# Shaping a minibinder for an AraC family regulator

The target is an AraC family transcriptional regulator from Fluviispira, possibly a single domain of it.

Target sequence: MNVIEMKTPKFLVGIETRTQNSLEIKGEGKIPALWNQFFNFFKIDKKISSDIYAIYSNYESDENGQYDYFIGYEIANPDKYLNGDSYVVKQIEVGTYSVISPINKISENVAYSTWQKIWRMNAKQLGGERLFHTDFEVYTNDKKNGQQSLVNIYLSLKK

Starting binder: ERFPEAVREFRRQGFELNEAMRRLARQFVAGASSGASEDEREFLFSVALHILMQMFRLRYRRR

Backbone model:
Amino acid sequence: MNVIEMKTPKFLVGIETRTQNSLEIKGEGKIPALWNQFFNFFKIDKKISSDIYAIYSNYESDENGQYDYFIGYEIANPDKYLNGDSYVVKQIEVGTYSVISPINKISENVAYSTWQKIWRMNAKQLGGERLFHTDFEVYTNDKKNGQQSLVNIYLSLKK
Amino acid sequence: ERFPEAVREFRRQGFELNEAMRRLARQFVAGASSGASEDEREFLFSVALHILMQMFRLRYRRR
């Protein structure tokens, strides 16, 4: 666990849906379809990096309620996309975040097991109390020795 | 009583499941991978596999 301060906001463009874990669990979920749409139809120019962001936001309550789920890329200038109908412009706010990095297992589904650990952690273990405002996963193409985590999870914390 | 047998079967199916998920992940990104560099294709495949395994593991969560 590592606590960071996000001192400047991030702006992103992508696609979004509203869902909840109970729908995703019973196979009526929207997340797989959104990824399919992202992979096959979503294209933009001038992204800051090839990193893919999955963002949980607009929580109804906590992880047990509804939330918005977004997939997209970080961009420098969101103004170019504000008039588009096909895209959602998103912001990751300044604030305090707990960074949870899965360890040592490139070929396994570490994101799910990491979320299970997160749901069991208390505020001391996380480095603060969860805010449930904007949480996100960053998928990074880092080819150093093939031992790097594919994904890191960022949890917004209360001050 | 059913739990120990289910665990053994899950482990066997987990090996075959892993290969099935890899095949599905390749299909999932087939369009996006067209014309992409090998490095980009590997990245997209890894992300797709992660997402598919995440969704599969979510369905095995106890109620």

All structures and binding changes here are computed by a model, not measured.

## The binder's tail and the end of helix 3

Is R to A at position 62 favourable or unfavourable for binding?

Prediction: Neither; it looks neutral. Neither side chain at this tail position keeps a steady contact with the target, so there is probably little to lose. The starting binder remains the parent, the best design so far.

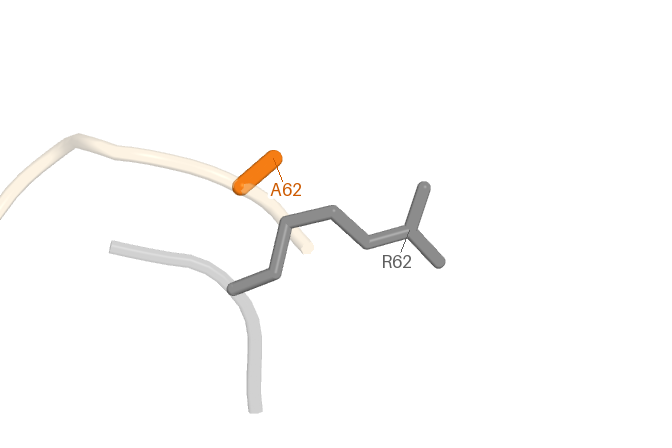
R to A at position 62, with no target residue near enough to draw; close-ups show old side chains in gray, new ones in orange and target residues in blue. Only one of the repeated predictions is pictured each time, with dashes for its possible hydrogen bonds; the text follows the consensus of the predictions, so the two can differ.

Do Q to T at position 54, M to E at 55 and L to P at 58 together affect binding?

Prediction: They don't appear to. Position 54 lets go of the target's Y112, and P58 only grazes its I25, where leucine covered E24, I25 and Y112. The new glutamate still meets the target's P32 but sits near the like-charged E24. This end of the helix seems tolerant. The parent stays.

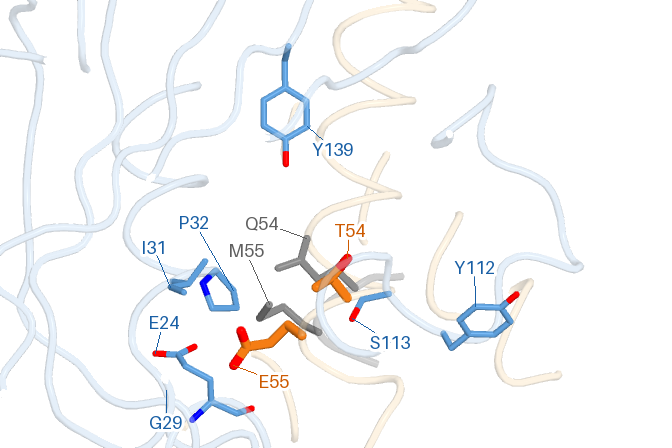
M to E at 55 and Q to T at 54, with target E24, I31, P32 and Y112.

Is the variant with M to P at position 55 and R to I at 57 a stronger binder?

Prediction: No, it is weaker. Proline gives up methionine's packing against the target's I31 and P32. Isoleucine still meets the target's Y112, but the backbone hydrogen bond to it and the contact with N109 disappear. Proline may also distort the helix, though either mutation could be responsible. Both are dropped.

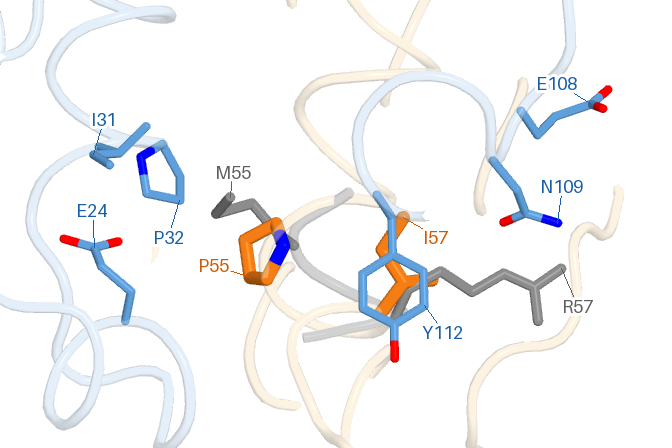
R to I at 57 and M to P at 55, with target I31, P32, N109 and Y112.

## The middle of helix 3

Suppose we introduce V to W at position 29, H to Y at 50 and I to M at 51. What happens to binding?

Prediction: It would probably weaken greatly. The model cannot place this variant reliably, so its contacts are unknown. In the parent, V29 meets the target's F39, H50 its V110 and L150, and I51 its W35. Bulkier rings may crowd the interface, but we cannot single out a cause.

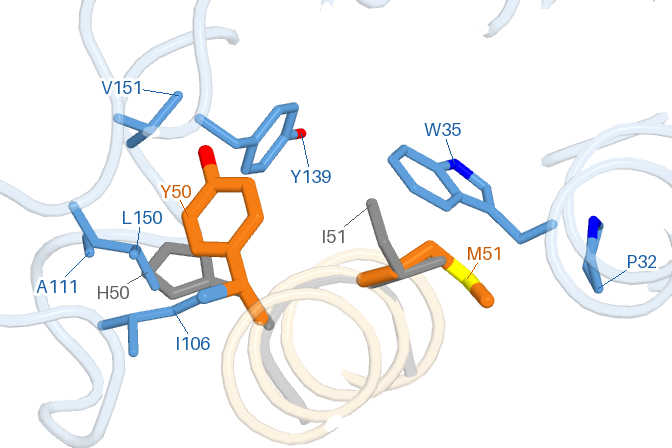
H to Y at 50 and I to M at 51, with target W35, A111, Y139 and L150.

Is the variant with A to M at position 48 a weaker or stronger partner?

Prediction: Weaker, it appears. Methionine reaches the target's W35 as well as the F39 that alanine touched, but the binder's F28, M53 and L58 each lose a contact. The longer side chain may prop the two surfaces apart, so alanine stays.

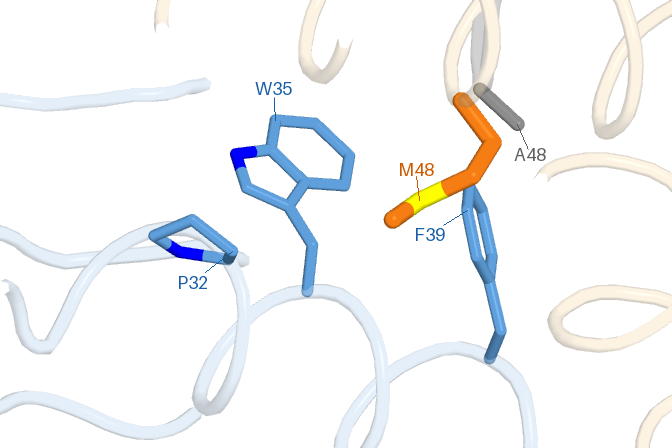
A to M at 48, with target P32, W35 and F39.

Is the variant with H to M at position 50 a poorer binder than the parent?

Prediction: No, it is a better one. Histidine hydrogen-bonds to the backbone of the target's E108 and touches N109, V110 and L150. Methionine trades that bond for a broader nonpolar fit against V110, A111, Y139, L150 and V151. A flexible, greasy side chain seems to suit this pocket. The variant becomes the parent.

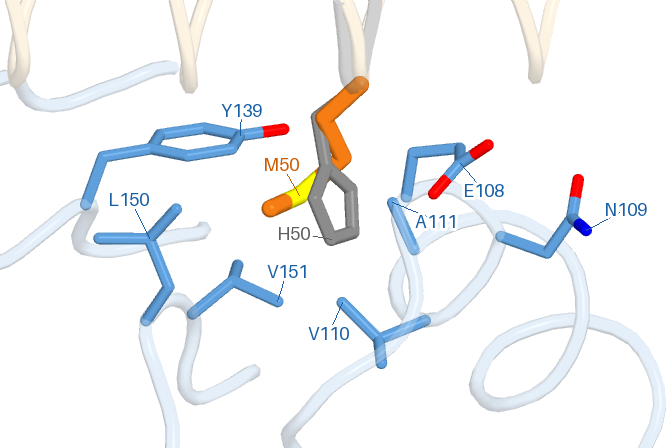
H to M at 50, with target V110, A111, Y139, L150 and V151.

Are F to L at position 43, L to H at 49 and M to N at 50 together favourable or unfavourable?

Prediction: Strongly unfavourable, with no dependable bound structure. The parent's F43 lies against the target's I52, Y139, T140, N141 and L150, its L49 touches E108, and its M50 fills the pocket we just saw. All three replacements are smaller or more polar, so lost nonpolar packing is a plausible cause.

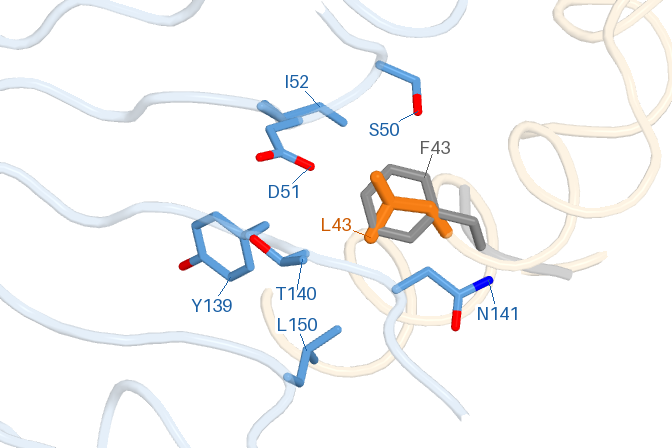
F to L at 43, with target I52, Y139, T140, N141 and L150.

Do F to N at position 43 and R to V at 61 affect binding?

Prediction: They seem to: binding weakens sharply, and again the model settles on no clear arrangement. The binder's R61 only brushes the target's Y112 and Q116, so suspicion falls on losing the well-packed ring of F43, although that change is never tested alone. The parent stays.

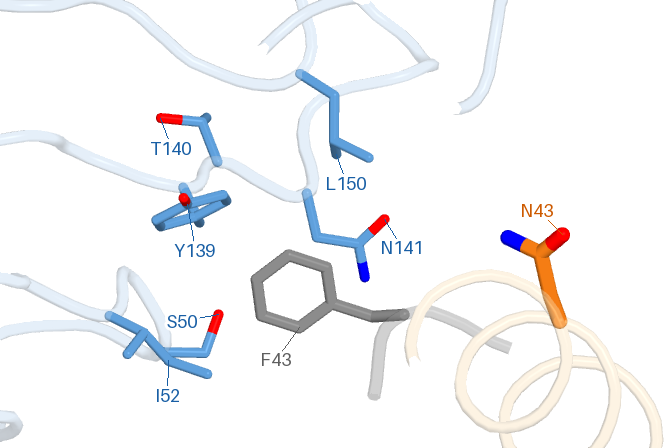
F to N at 43, with the variant laid onto the earlier design's pose near target I52, Y139 and L150.

## The surface around the target's W35 and F39

Is the variant with Q to S at position 27, L to N at 44 and Q to T at 54 a stronger binder?

Prediction: Yes, stronger. Where glutamine had no steady partner, S27 on helix 2 hydrogen-bonds to the target's N36 and N40, polar side chains well matched to a hydroxyl. N44 keeps leucine's contact with the target's F39, and T54 keeps Y112 while losing A111. The binder also shifts, bringing its E40 into a salt bridge with the target's K47. Credit cannot be divided, and all three mutations carry forward.

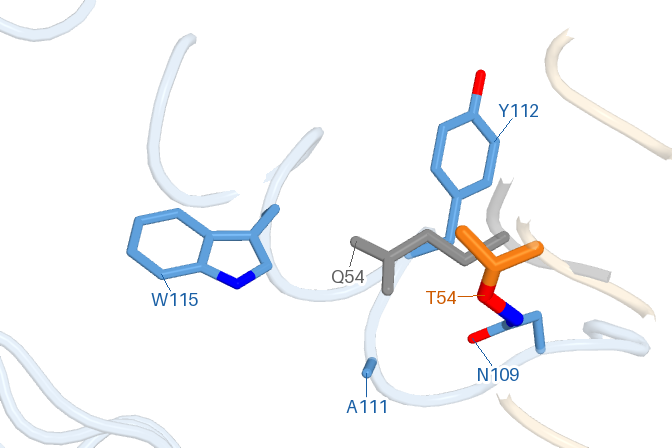
Q to T at 54, with target N109, A111, Y112 and W115.

Suppose we add V to I at position 47, I to V at 51 and M to S at 53. What happens to binding?

Prediction: It would likely improve. I47 keeps the target's W35, F39 and Y139 and exchanges I52 for I106. V51 keeps the target's W35 and exchanges Y139 for P32, while S53 touches E108 as methionine did. The binder's R12 gains a salt bridge with that same E108. Redistributing bulk along the helix may seat it better. This trio joins the parent.

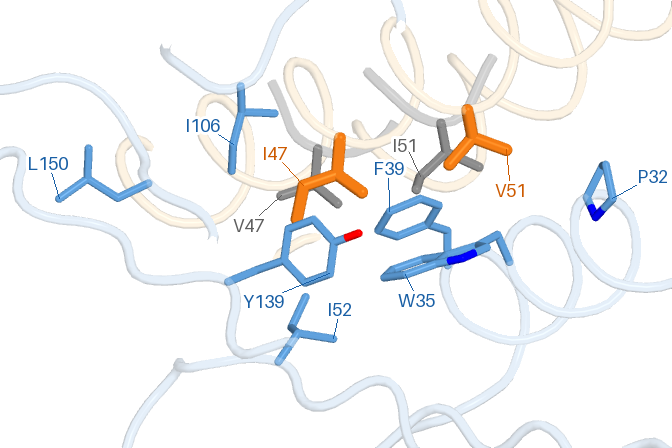
V to I at 47 and I to V at 51, with target P32, W35, F39, I106 and Y139.

Is the variant with N to R at position 44 and S to K at 46 a weaker or stronger partner?

Prediction: Much weaker, it appears. R44 adds a hydrogen bond to the backbone of the target's F39, and K46 forms a salt bridge with D142, where serine only skimmed I106. But the binder moves, breaking the links from its R12 to E108 and its S27 to N36. The long charged side chains may cost more in fit than their bonds return.

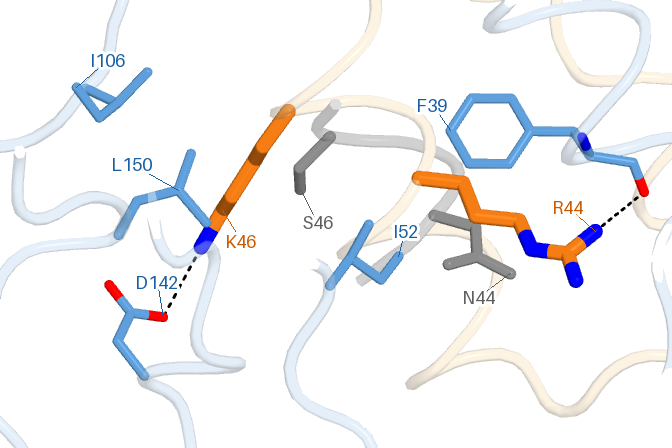
N to R at 44 and S to K at 46, with target F39, I106 and D142.

## The faces of helix 3

Is the variant with S to A at position 46, M to S at 50 and L to N at 58 a poorer binder than the parent?

Prediction: Yes, far poorer. Serine is too short to replace methionine against the target's I106, V110, A111 and Y139. N58 keeps the target's I25 but loses Y112, A46 picks up L150, and the binder shifts. The emptied pocket is the likeliest cause, though it is not isolated.

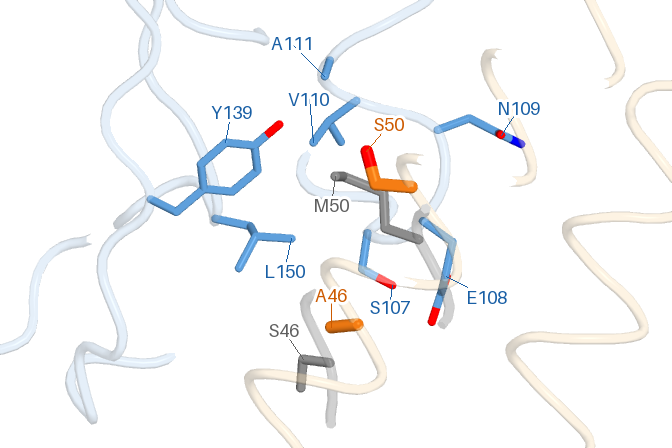
M to S at 50 and S to A at 46, with target V110, A111, Y139 and L150.

Are E to V at position 40 and N to M at 44 favourable or unfavourable?

Prediction: Very unfavourable. Valine cannot keep the salt bridge to the target's K47, and methionine simply meets F39 as asparagine did. The binder's R12 and S27 also lose their links to E108 and N36. The missing charge pair may matter, but the two mutations cannot be separated.

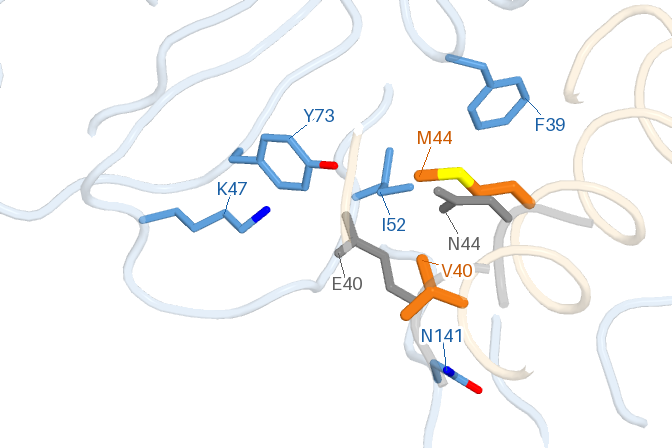
N to M at 44 and E to V at 40, with target F39, K47 and N141.

Does L to H at position 49 alone affect binding?

Prediction: It seems to: binding weakens greatly. In this parent L49 has no steady target contact. Histidine just grazes the target's E108, whose salt bridge with the binder's R12 disappears. These contacts hardly explain so large a loss; leucine may help hold the binder's own helices together.

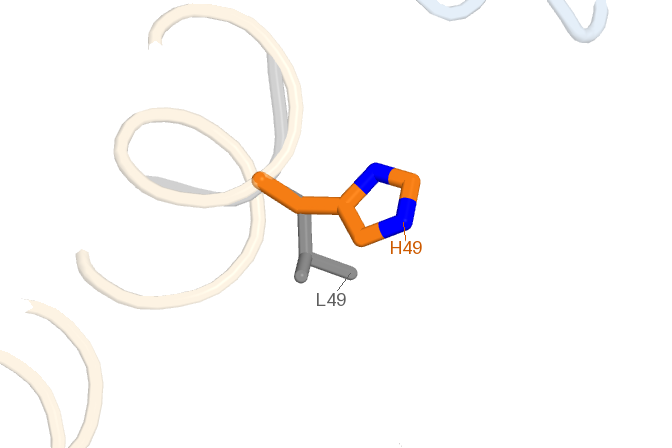
L to H at 49, with no target residue near enough to draw.

Is the variant with M to Q at position 50 and L to R at 58 a stronger binder?

Prediction: No, it is far weaker. Glutamine has about methionine's length, yet only brushes the target's V110, A111 and Y139. Arginine loses the target's Y112 and scarcely reaches I25, and the binder shifts. Since proline at 58 was tolerated earlier, the polar tip at 50 is the likelier problem.

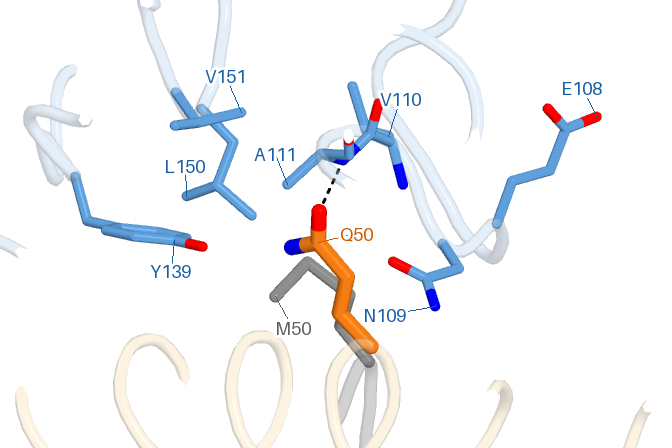
M to Q at 50, with target V110, A111, Y139 and V151.

## Around the target's P32 and W35

Suppose we introduce F to S at position 28. What happens to binding?

Prediction: It would probably weaken a great deal. Phenylalanine covers the target's P32, W35 and N36, whereas serine holds onto nothing. The binder slides, and its S27 and G31 lose their backbone hydrogen bonds to the target's N40. The ring appears to anchor helix 2.

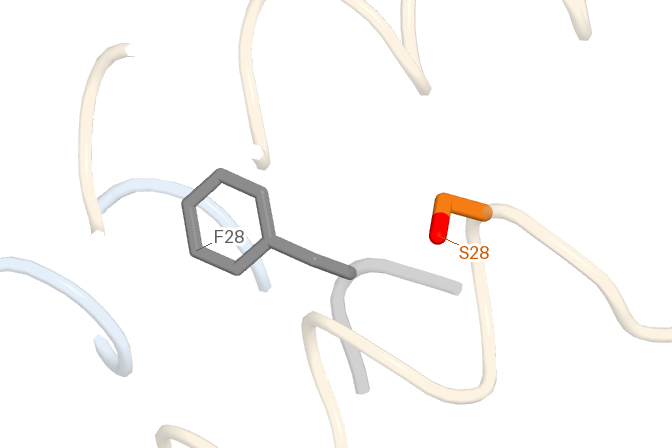
F to S at 28, with the old binder laid onto the new pose and no target residue near enough to draw.

Is the variant with I to F at position 47 a weaker or stronger partner?

Prediction: Far weaker, it appears, and no trustworthy complex emerges. Isoleucine nestles among the target's W35, F39, I106 and Y139. Valine also fitted here, so a rigid aromatic ring is probably too large. The parent keeps I47.

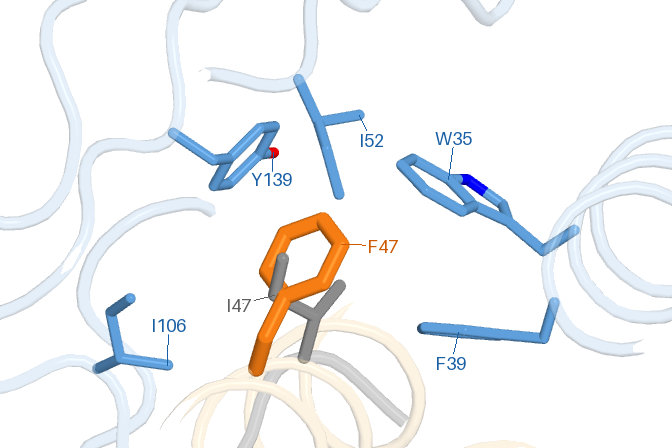
I to F at 47, with target W35, F39, I106 and Y139.

Is the variant with S to T at position 33 and M to Q at 55 a poorer binder than the parent?

Prediction: No, it is a better one. Position 33 has no steady target contact before or after. Q55 keeps methionine's contact with the target's P32 and adds a hydrogen bond to the backbone of G27, which the binder's L58 now touches too. An amide suits that loop backbone and probably explains the gain, though it is not tested alone. Both mutations are kept.

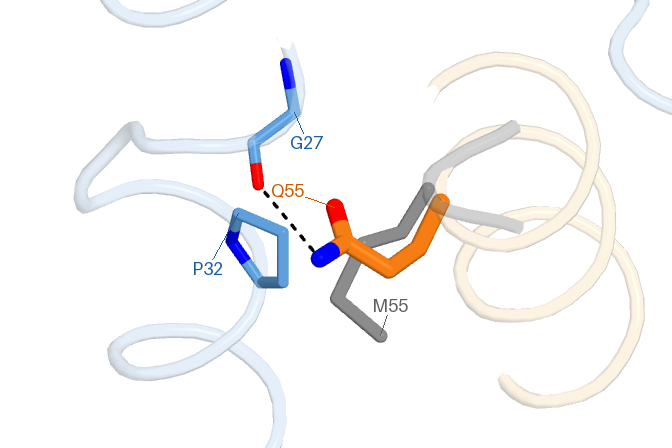
M to Q at 55, with target G27 and P32.

## What the target wants

That variant is the best overall, with a confidently modelled interface and predicted binding far better than the starting design's.

Final binder: ERFPEAVREFRRQGFELNEAMRRLARSFVAGATSGASEDEREFNFSIALMVLSTQFRLRYRRR

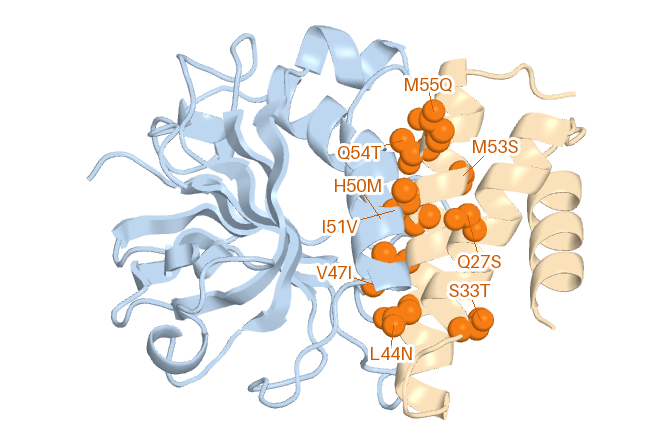
The final complex, with the target pale blue, the binder pale orange and side chains that differ from the start as orange spheres.

The predictions favor a closely fitted nonpolar core. On the binder, that means phenylalanine at 28 against the target's P32 and W35, and probably another at 43 against I52 and Y139. Position 47 suits a branched aliphatic side chain among W35, F39 and Y139, position 48 a small alanine, and position 50 a methionine beside V110, A111 and Y139. Leucine is favored at 49 despite its lack of steady target contact.

Around that core, the predictions favor polar partners, though each gain comes from combined mutations. The binder's S27 pairs with the target's N36 and N40, its Q55 with the G27 backbone, its E40 with K47 and its R12 with E108.

They disfavor extra bulk at 47 or 48, a small polar residue at 28 and, less certainly, serine or an amide at 50, proline at 55 and long side chains at 44 and 46. A new contact is not expected to help if it unseats the rest of the interface.